The starting design is an antibody Fv that has no reliably predicted position on its target, a transcriptional repressor from Acidaminococcaceae. All structures and binding outcomes here are computed, and none has been measured.

Target: MLTKEQLADFLHKNGYKATPQRLAVYECLAQTQEHPTAEMLYERLLPSYPSMSFSTVYKTMDMLHRLNLVKRINAGEESFRYDADTGAHEHICCTKCGRVEDLRLDLALVRKEAGSKSQYDVQSQELYLYGVCPACKMKK

Starting design: VH: EVQLVESGGGLMRPGGSLKLSCAASGFDSDDDEMSWVRQTPEKRLEWVAYIRLNKNEIYYADTEKGRFTISRDNAKNTLYLQLSSLKIEDTAMYYCVRLDSFGVLEPYWGQGTSVTVSS VL: DIKMTQSPSSMYASLGERVTFTCKASQDVKKKLSWFQQRPGKSPKTLIYRARFHADGVPSRFSGSGSGQDYSLTISSLEYEDMGVYFCLQQRKLPYTFGGGTKLELK

Structure prediction before any mutation:
């Protein structure tokens, strides 16, 4: 995750303006361990940034994703969820409530097997898991 | 920054064919969800066809049942709607419209192109 | 298919009045609801998307609200430029479906 100054520098180097609103959106995402939607980020930003538009929040998240500064998680039909931690880790999504949690799995054997079977030099991987969370299991 | 410009409309007899074009610019060449929507002379708006560009997902309204074909030329960033076996009730203004399934992008309408089918 | 019902089909209002348009869906559309304005001879223009968010350049006098099956568009103080036809659209399920529109005319 980047500091405000690091993000501003990165945006400038990539031809983007480092507006206060863009920096605020990233900072809001970076301060949580939850996996918020753009709508949730918008709601959290409104008290401090009353002129913030939803379009600004969504476009900022889309830009940050294109720049590989955030991960975008498809957790269902409602909207994407986001994670500022771009480090190697996996996600598990509840199919009942839409909750998204982090997992750390050792996928070294999977990556090695994929490389040997495909003869590719495997450079990256993503794994999404879907299931029913403990809270939803308790309900039925 | 997003621009959608339709063309290819015209006056046709029943049974004829037309190919409508939608030139798109200002898009990030990402996975966009595009639709064709028509407005009848009675001013009703009707969704006609949908495409999700990089997943090759295509859907049509039931009323078009094999008469229309949506396609894309990636090199020209142009969306097409091939209208075949035209009927009088296909008379409408045809728009290409950005409509995403999450509803998180504002819909963006082109200017429209007119199709008139009469004998 | 999800049916979208707009009523009334037309309404009259004076400049400066508060005007409210309604749109009812036959099933829950999960706030995937847009509002468009169409002036005579022009293409539709987006006002509101996802039930409540402003499209770029839309004046603050426009607001959207609602959830589930019931949605509203409000003009807080009517201006002359607001005359036209107002449509709603659901984007919850294909086929995407529009309401029949409400024509707004000066009283």
């Amino acid at each position: 995750m980047l500091t405000k100054e690091q993000l501003a520098d990165f945006l400038h180097k990539n031809g983007y303006k480092a507006t206060p609103q863009r920096l605020a959106v990233y900072e809001c995402l970076a301060q949580t361990q939850e996996h918020p939607t753009a709508e949730m980020l918008y709601e959290r930003l409104l008290p401090s940034y009353p002129s913030m538009s939803f379009s600004t929040v969504y476009k900022t998240m889309d830009m940050l994703h294109r720049l590989n500064l955030v991960k975008r998680i498809n957790a269902g039909e409602e909207s994407f969820r986001y994670d500022a931690d771009t480090g190697a880790h996996e996600h598990i999504c509840c199919t009942k409530c839409g909750r998204v949690e982090d997992l750390r799995l050792d996928l070294a054997l999977v990556r090695k097997e994929a490389g040997s079977k495909s003869q590719y030099d495997v450079q990256s991987q993503e794994l999404y898991l879907y299931g029913v969370c403990p809270a939803c299991k308790m309900k039925k | 920054e997003v621009q959608l410009v339709e063309s290819g409309g015209g006056l046709m007899r029943p049974g004829g064919s037309l190919k409508l074009s939608c030139a798109a610019s200002g898009f990030d060449s990402d996975d966009d969800e595009m639709s064709w929507v028509r407005q009848t002379p009675e001013k009703r708006l009707e969704w006609v066809a949908y495409i999700r560009l990089n997943k090759n997902e295509i859907y049509y309204a039931d009323t078009e049942k094999g008469r229309f074909t949506i396609s894309r030329d990636n090199a020209k960033n142009t969306l097409y709607l091939q209208l075949s076996s035209l009927k009088i009730e296909d008379t409408a203004m045809y728009y290409c419209v950005r409509l995403d399934s999450f509803g998180v992008l504002e819909p963006y309408w082109g200017q429209g192109t007119s199709v008139t089918v009469s004998s | 298919d999800i049916k979208m019902t707009q009523s009334p089909s037309s309404m009259y209002a004076s400049l400066g009045e508060r005007v409210t348009f309604t749109c009812k869906a036959s099933q829950d559309v999960k706030k995937k609801l847009s509002w468009f304005q169409q002036r005579p001879g022009k293409s539709p223009k987006t006002l509101i998307y996802r039930a409540r968010f402003h499209a770029d350049g839309v004046p603050s006098r426009f607001s959207g609200s609602g959830s589930g099956q019931d949605y509203s568009l409000t003009i807080s103080s009517l201006e002359y430029e607001d005359m036209g036809v107002y449509f709603c659209l659901q984007q919850r399920k294909l086929p995407y479906t529009f309401g029949g529109g409400t024509k707004l005319e000066l009283k």

Residues are numbered sequentially along each chain. Each mutant is built on and compared with the reference, the best design up to that point.

## Mutant 1

With heavy D30P and light Y49I+R52I+D56N, affinity for the target will probably decrease. The replacements remove charges from CDR-H1 and CDR-L2 and an aromatic ring from the light framework. Neither design docks convincingly, so contacts cannot explain the difference.

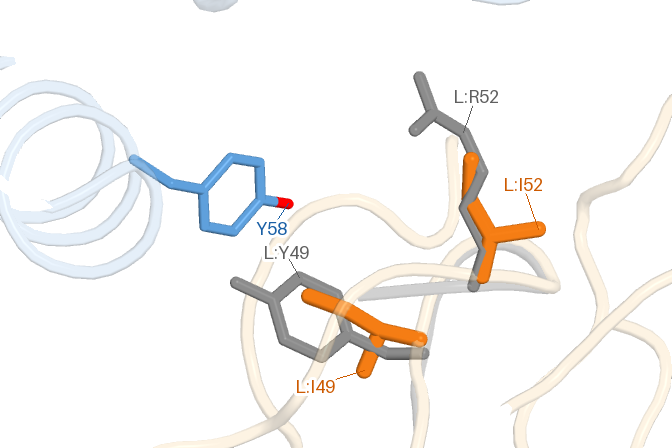
Light Y49I+R52I near target Tyr58, with the old binder laid onto the new pose (old side chains gray, new ones orange, target residues blue). Dashes in these pictures mark polar contacts in a single prediction; only those that persist from model to model count as bonds in the text.

## Mutant 2

Introducing heavy E33K+L99E+S101P+V104F greatly increases predicted affinity, and this mutant becomes the reference. A defined pose appears, with heavy Phe104 in CDR-H3 resting against target Tyr58 and Phe80. A phenyl ring plausibly covers these aromatics better than valine can. Heavy Lys33 in CDR-H1 and heavy Glu99 and Pro101 in CDR-H3 make no lasting contact, but the gain belongs to the set as a whole.

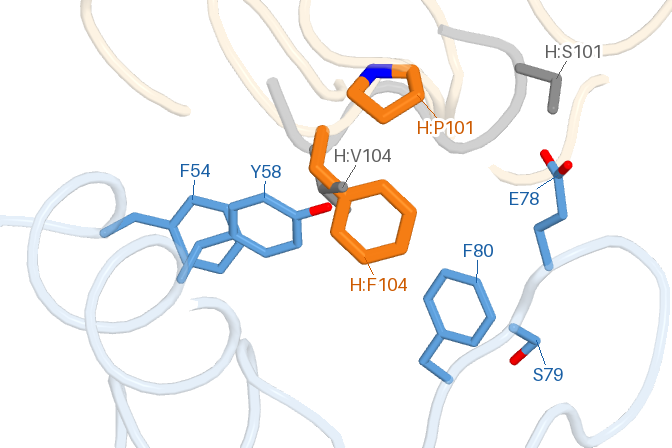
Heavy V104F+S101P with target Phe54, Tyr58, Glu78, Ser79 and Phe80.

## Mutant 3

The modelled effect of heavy R52K+F102P is reduced target engagement. Heavy Phe102 in CDR-H3 lies against target Arg72, Glu78 and Phe80, and proline here keeps none of these contacts. Heavy position 52, in CDR-H2, stays unengaged. Heavy Pro101 gains target Tyr58, but heavy Phe104 loses target Phe80 and heavy Leu105 loses target Ser55.

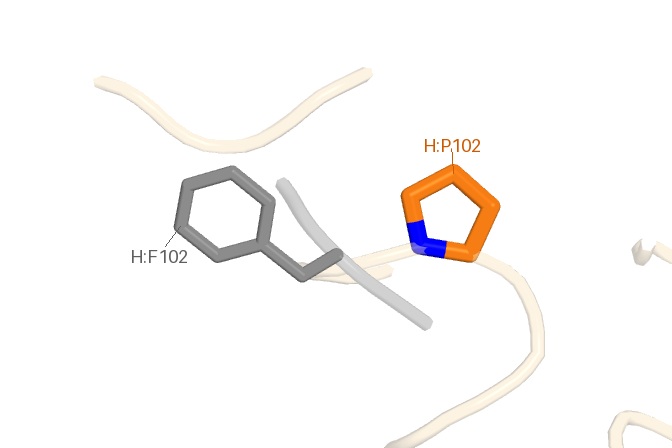
Heavy F102P, with the old binder laid onto the new pose and no target residue close enough to draw.

## Mutant 4

Assuming the binder acquires heavy F102L+F104V+L105Y and light R52W, the complex is expected to be far less stable. In the reference, heavy Leu105 meets target Phe54, Ser55, Tyr58 and Lys59, and light Arg52 in CDR-L2 forms a salt bridge with target Glu43. The mutant alters that leucine, removes the charge and gives up both CDR-H3 phenyl rings. No dependable pose remains.

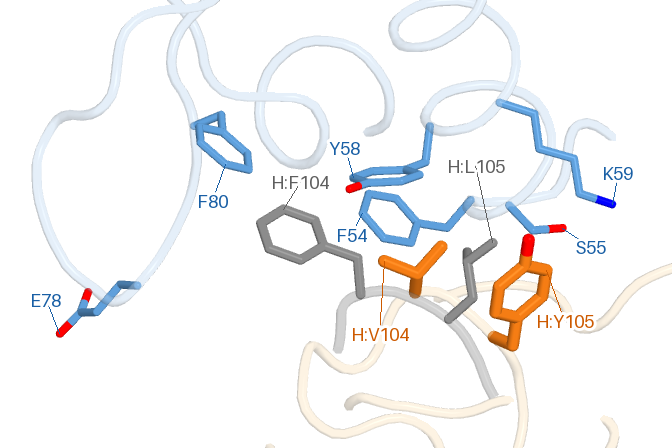
Heavy F104V+L105Y with target Phe54, Ser55, Tyr58, Lys59, Glu78 and Phe80.

## Mutant 5

For the heavy F104L plus light K32Q mutant, predicted binding is much weaker than that of the reference, and the pose becomes uncertain. Light Lys32 in CDR-L1 only grazes target Glu77 and Glu78, although its charge suits them. Leucine lacks the flat face that heavy Phe104 presents to target Tyr58 and Phe80. Either loss could contribute.

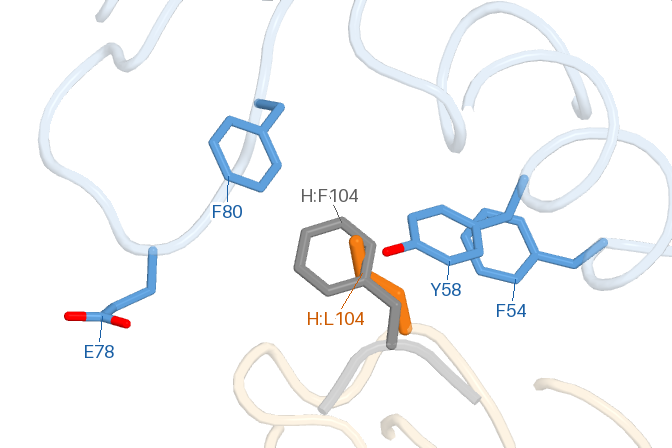
Heavy F104L with target Phe54, Tyr58, Glu78 and Phe80.

## Mutant 6

With heavy F102P and light L33V, affinity will probably fall sharply. The ring that meets target Arg72, Glu78 and Phe80 is again removed, while light Leu33 in CDR-L1 has no stable contact to lose. The model no longer places the binder reliably.

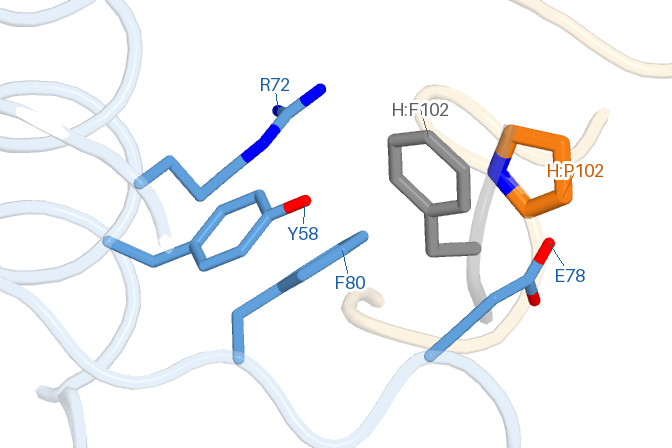
Heavy F102P, with the mutant laid onto the earlier pose beside target Tyr58, Arg72, Glu78 and Phe80.

## Mutant 7

Introducing heavy F102P and light A55S greatly increases predicted affinity, making this the new reference. The pose shifts. Heavy Pro102 packs against target Phe80 and hydrogen-bonds through its backbone to target Tyr58, which heavy Pro101 now also meets. Heavy Lys33 and Arg52 gain salt bridges to target Glu78. Heavy Phe104 leaves target Phe80, and heavy Leu105 leaves target Ser55 and Tyr58.

Light position 55, in CDR-L2, has no persistent contact before or after. The contacts do not reveal why heavy F102P fares so differently here than in mutants 3 and 6, but its value appears to depend on the accompanying replacement.

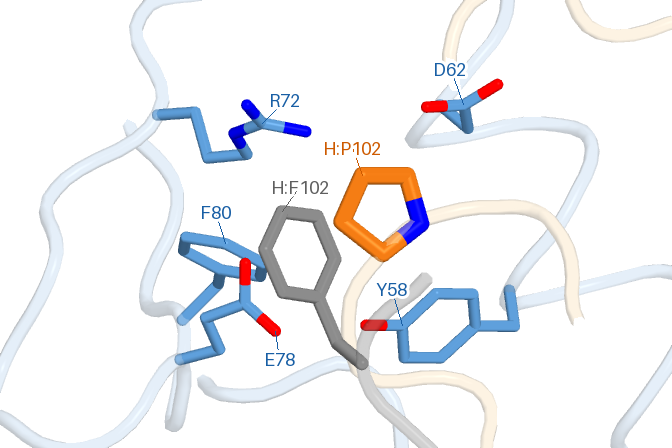
Heavy F102P with target Tyr58, Asp62, Arg72, Glu78 and Phe80.

## Mutant 8

The modelled effect of heavy M34L+P102Y and light R92K+L94K is greatly reduced engagement. Heavy Tyr102 lies against target Arg72, Glu78 and Phe80 but lacks proline's backbone bond to target Tyr58. In CDR-L3, light Lys92 keeps the salt bridge to target Glu77. Heavy position 34 and light position 94 stay unengaged.

As the pose moves, heavy Asp28 gains target Lys59 and heavy Asp100 gains target Tyr58. These apparently cannot offset losing the bridges to target Glu78 and heavy Pro101's contact with target Tyr58.

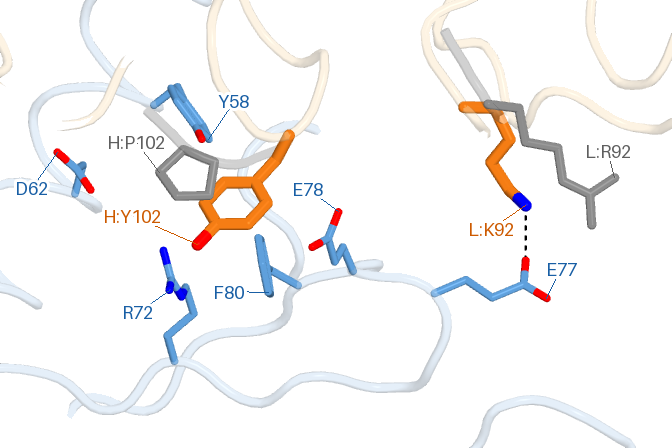
Heavy P102Y and light R92K with target Tyr58, Asp62, Arg72, Glu77, Glu78 and Phe80.

## Mutant 9

Assuming heavy K33Y+P101S+F104V+P107A, the predicted complex is far less stable. Uncharged heavy Tyr33 cannot bridge to target Glu78. In the reference, heavy Pro101 covers target Tyr58, Lys59 and Asp62, while heavy Phe104 covers target Phe54, Ser55, Tyr58 and Lys59. Their smaller replacements retain only Tyr58, and heavy position 107 remains unengaged. Heavy Leu105 moves onto the target helix in a shifted pose, but heavy Arg52 and Pro102 lose their contacts.

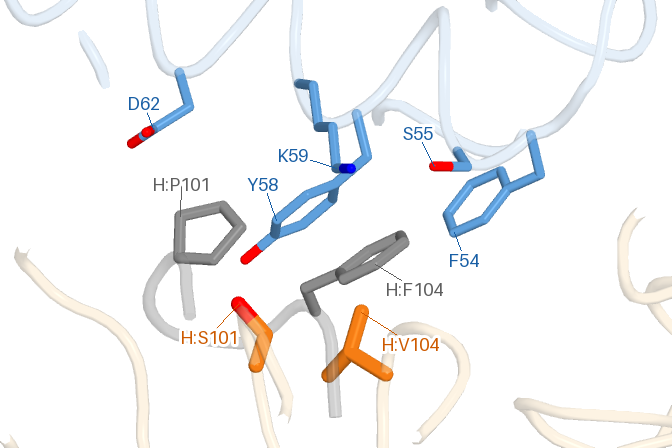
Heavy F104V+P101S with target Phe54, Ser55, Tyr58, Lys59 and Asp62.

## Mutant 10

For the heavy F104Y plus light K32H+F53H+R92H mutant, computed binding is much weaker, with no settled pose. In the reference, light Lys32 hydrogen-bonds to the backbone of target Glu77, light Arg92 pairs with its carboxylate, and light Phe53 in CDR-L2 contacts target Glu39, Tyr42 and Phe54. Histidine, being short and mostly neutral, probably substitutes poorly for the basic residues. The effect of the added hydroxyl at heavy position 104 cannot be separated out.

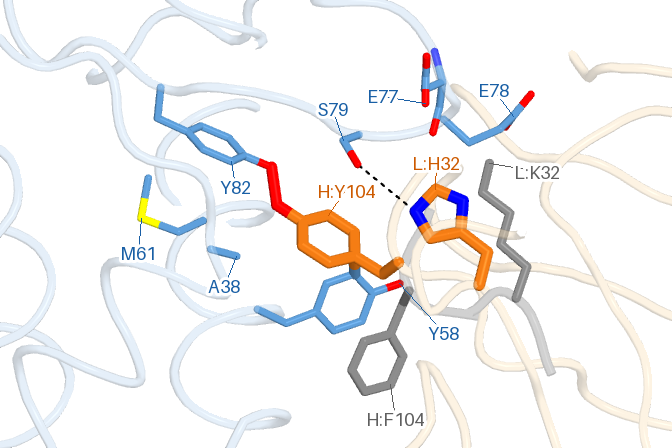
Heavy F104Y and light K32H with target Ala38, Tyr58, Met61, Glu77, Glu78, Ser79 and Tyr82.

## Mutant 11

With heavy R52K+G103P and light A51S+Y96L, affinity will probably drop steeply. Heavy Gly103 in CDR-H3 makes a backbone hydrogen bond to target Tyr58, and proline may forbid the loop shape this requires. Lysine also shortens the heavy side chain that reaches target Glu78. Neither light position has a regular contact in the reference, and the mutant finds no reliable pose.

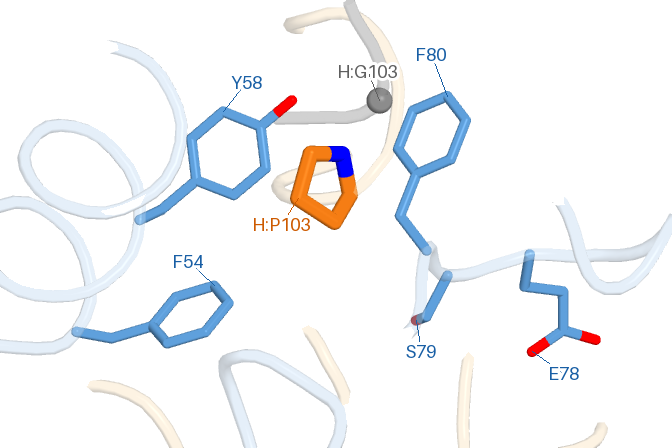
Heavy G103P with target Phe54, Tyr58, Glu78, Ser79 and Phe80.

## Mutant 12

Introducing heavy P102Y+G103P+F104V and light R92K greatly decreases predicted affinity. Heavy Tyr102 hydrogen-bonds to target Arg72 and keeps Phe80, and heavy Val104 still reaches target Phe54 and Tyr58. However, the rebuilt loop loses its backbone bonds to target Tyr58, and light Lys92 misses target Glu77. In the altered pose, light Arg50 gains a salt bridge to target Glu39, while those to target Glu78 disappear.

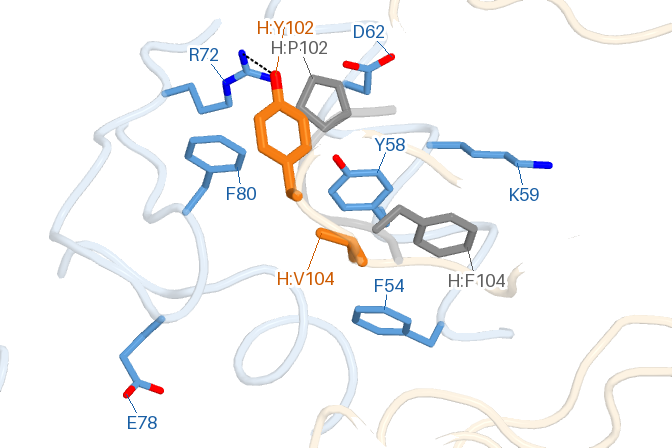
Heavy F104V+P102Y with target Phe54, Tyr58, Lys59, Asp62, Arg72, Glu78 and Phe80.

## Mutant 13

The modelled effect of heavy F104V and light R50K is much poorer engagement. Heavy Val104 touches only target Tyr58. In CDR-L2, light position 50 trades packing against target Phe54 for a salt bridge to target Glu39. The binder shifts, costing heavy Arg52 its bridge and heavy Pro102 its backbone bond. A new ion pair seems a poor exchange for the lost packing and hydrogen bonds.

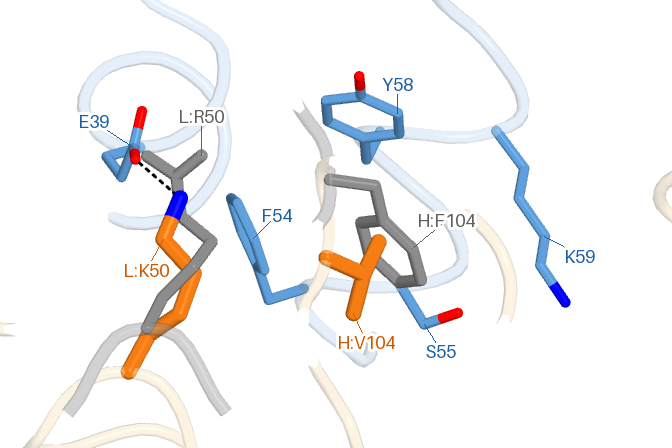
Heavy F104V and light R50K with target Glu39, Phe54, Ser55, Tyr58 and Lys59.

## Mutant 14

Assuming heavy P102L and light K30H, the complex is expected to be far less stable, and its pose is unresolved. Light Lys30 in CDR-L1 only brushes target Glu77, whereas heavy Pro102 engages target Tyr58 and Phe80. Leucine is also nonpolar, but may not hold the backbone as proline does.

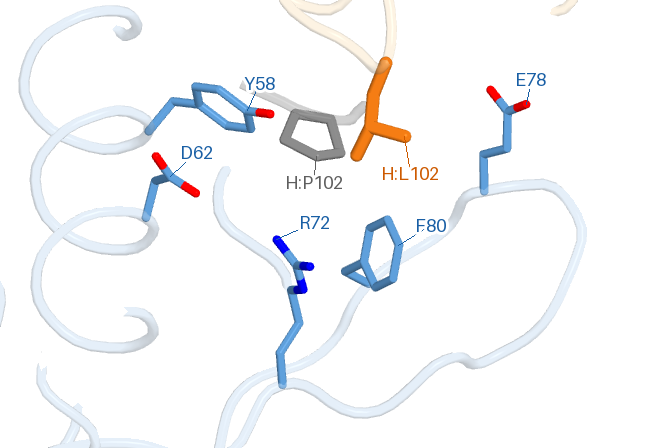
Heavy P102L with target Tyr58, Asp62, Arg72, Glu78 and Phe80.

## Mutant 15

For the heavy D30G+F104L plus light F53H+R92G mutant, predicted binding is weaker. Heavy Leu104 keeps target Phe54, Ser55 and Tyr58 but loses Lys59 and the backbone bond. Light His53 preserves phenylalanine's contacts and adds a hydrogen bond to target Glu39, while light Tyr49 gains one to the backbone of target Ser55.

The glycines give up heavy Asp30's marginal contact with target Arg66 and light Arg92's bridge to target Glu77. The bridges to target Glu78 and heavy Pro102's backbone bond also go. The retained packing may limit the decline.

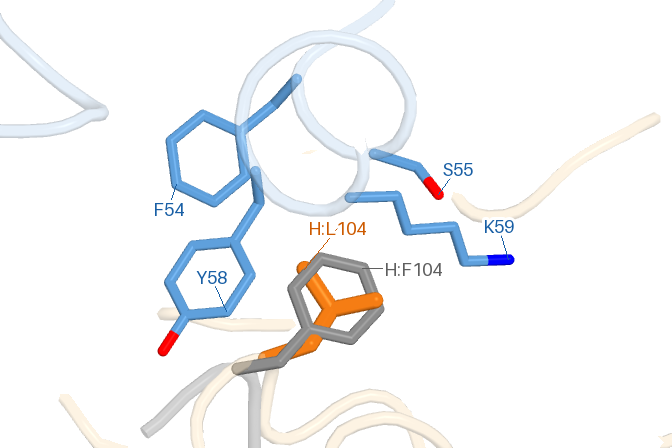
Heavy F104L with target Phe54, Ser55, Tyr58 and Lys59.

## Mutant 16

With heavy D28G+F104W, affinity will probably decrease greatly. Heavy Asp28 in CDR-H1 has only a marginal contact with target Arg66, which glycine loses. Heavy Trp104 keeps target Phe54 and Tyr58 and reaches Ala38 and Tyr82, but gives up Ser55, Lys59 and the backbone bond. Heavy Pro101 also loses target Lys59, suggesting that the larger ring seats the loop differently.

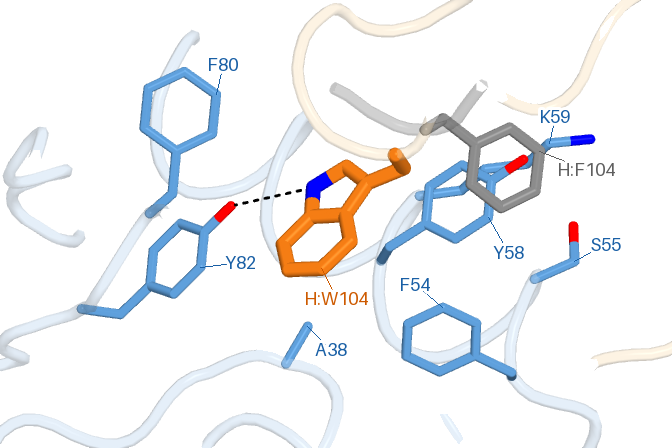
Heavy F104W with target Ala38, Phe54, Ser55, Tyr58, Lys59, Phe80 and Tyr82.

## Mutant 17

Introducing heavy G103R and light Y49S sharply lowers predicted affinity and leaves no trustworthy pose. Arginine, like proline, restricts the backbone more than glycine does and may crowd the loop beside target Tyr58. Serine removes the light framework ring that packs against target Phe54. The two effects cannot be separated.

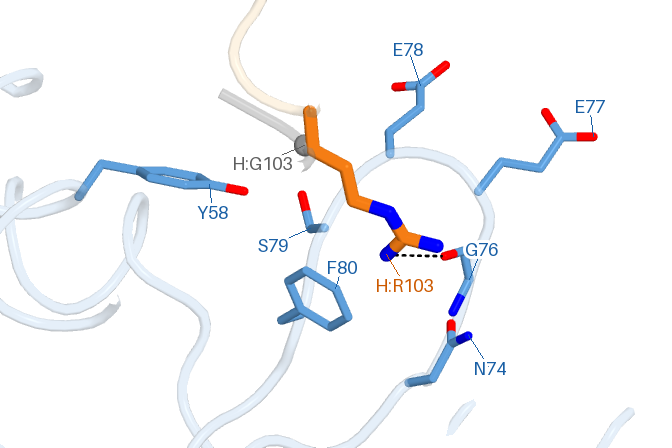
Heavy G103R with target Tyr58, Asn74, Gly76, Glu77, Glu78, Ser79 and Phe80.

## Final design and target preferences

The best design is mutant 7, which carries heavy E33K+L99E+S101P+F102P+V104F and light A55S. Its interface is confidently modelled, and it is predicted to bind far better than the starting design.

Final design: VH: EVQLVESGGGLMRPGGSLKLSCAASGFDSDDDKMSWVRQTPEKRLEWVAYIRLNKNEIYYADTEKGRFTISRDNAKNTLYLQLSSLKIEDTAMYYCVREDPPGFLEPYWGQGTSVTVSS VL: DIKMTQSPSSMYASLGERVTFTCKASQDVKKKLSWFQQRPGKSPKTLIYRARFHSDGVPSRFSGSGSGQDYSLTISSLEYEDMGVYFCLQQRKLPYTFGGGTKLELK

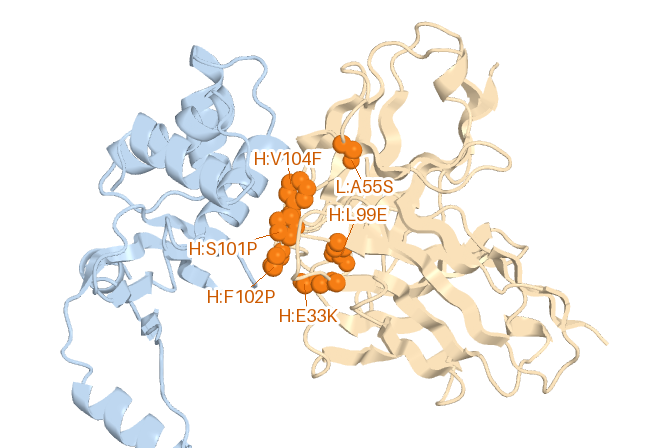
The final complex, with the target pale blue, the binder pale orange and side chains that differ from the start as orange spheres.

The predictions favor a Pro-Pro-Gly-Phe segment at heavy positions 101 to 104. It packs along the target helix from Phe54 to Asp62, reaches target Phe80 and hydrogen-bonds through its backbone to target Tyr58. Heavy Pro102 is favored only in the background that includes light Ser55. Light Tyr49, Arg50 and Phe53 supply broad side chains around target Phe54.

Around this core, the predictions favor basic residues facing the target's glutamates: heavy Lys33 and Arg52 at Glu78, light Lys32 and Arg92 at Glu77, and light Arg52 at Glu39 and Glu43.

They disfavor mutants that replace heavy Phe104 with valine, leucine, tyrosine or tryptophan, put a side chain at heavy Gly103, enlarge heavy Pro102 or remove the basic residues. Every replacement was tested alongside others, so these preferences are inferred from combinations. In the models, new contacts elsewhere do not compensate for disturbing the loop's fit against target Tyr58.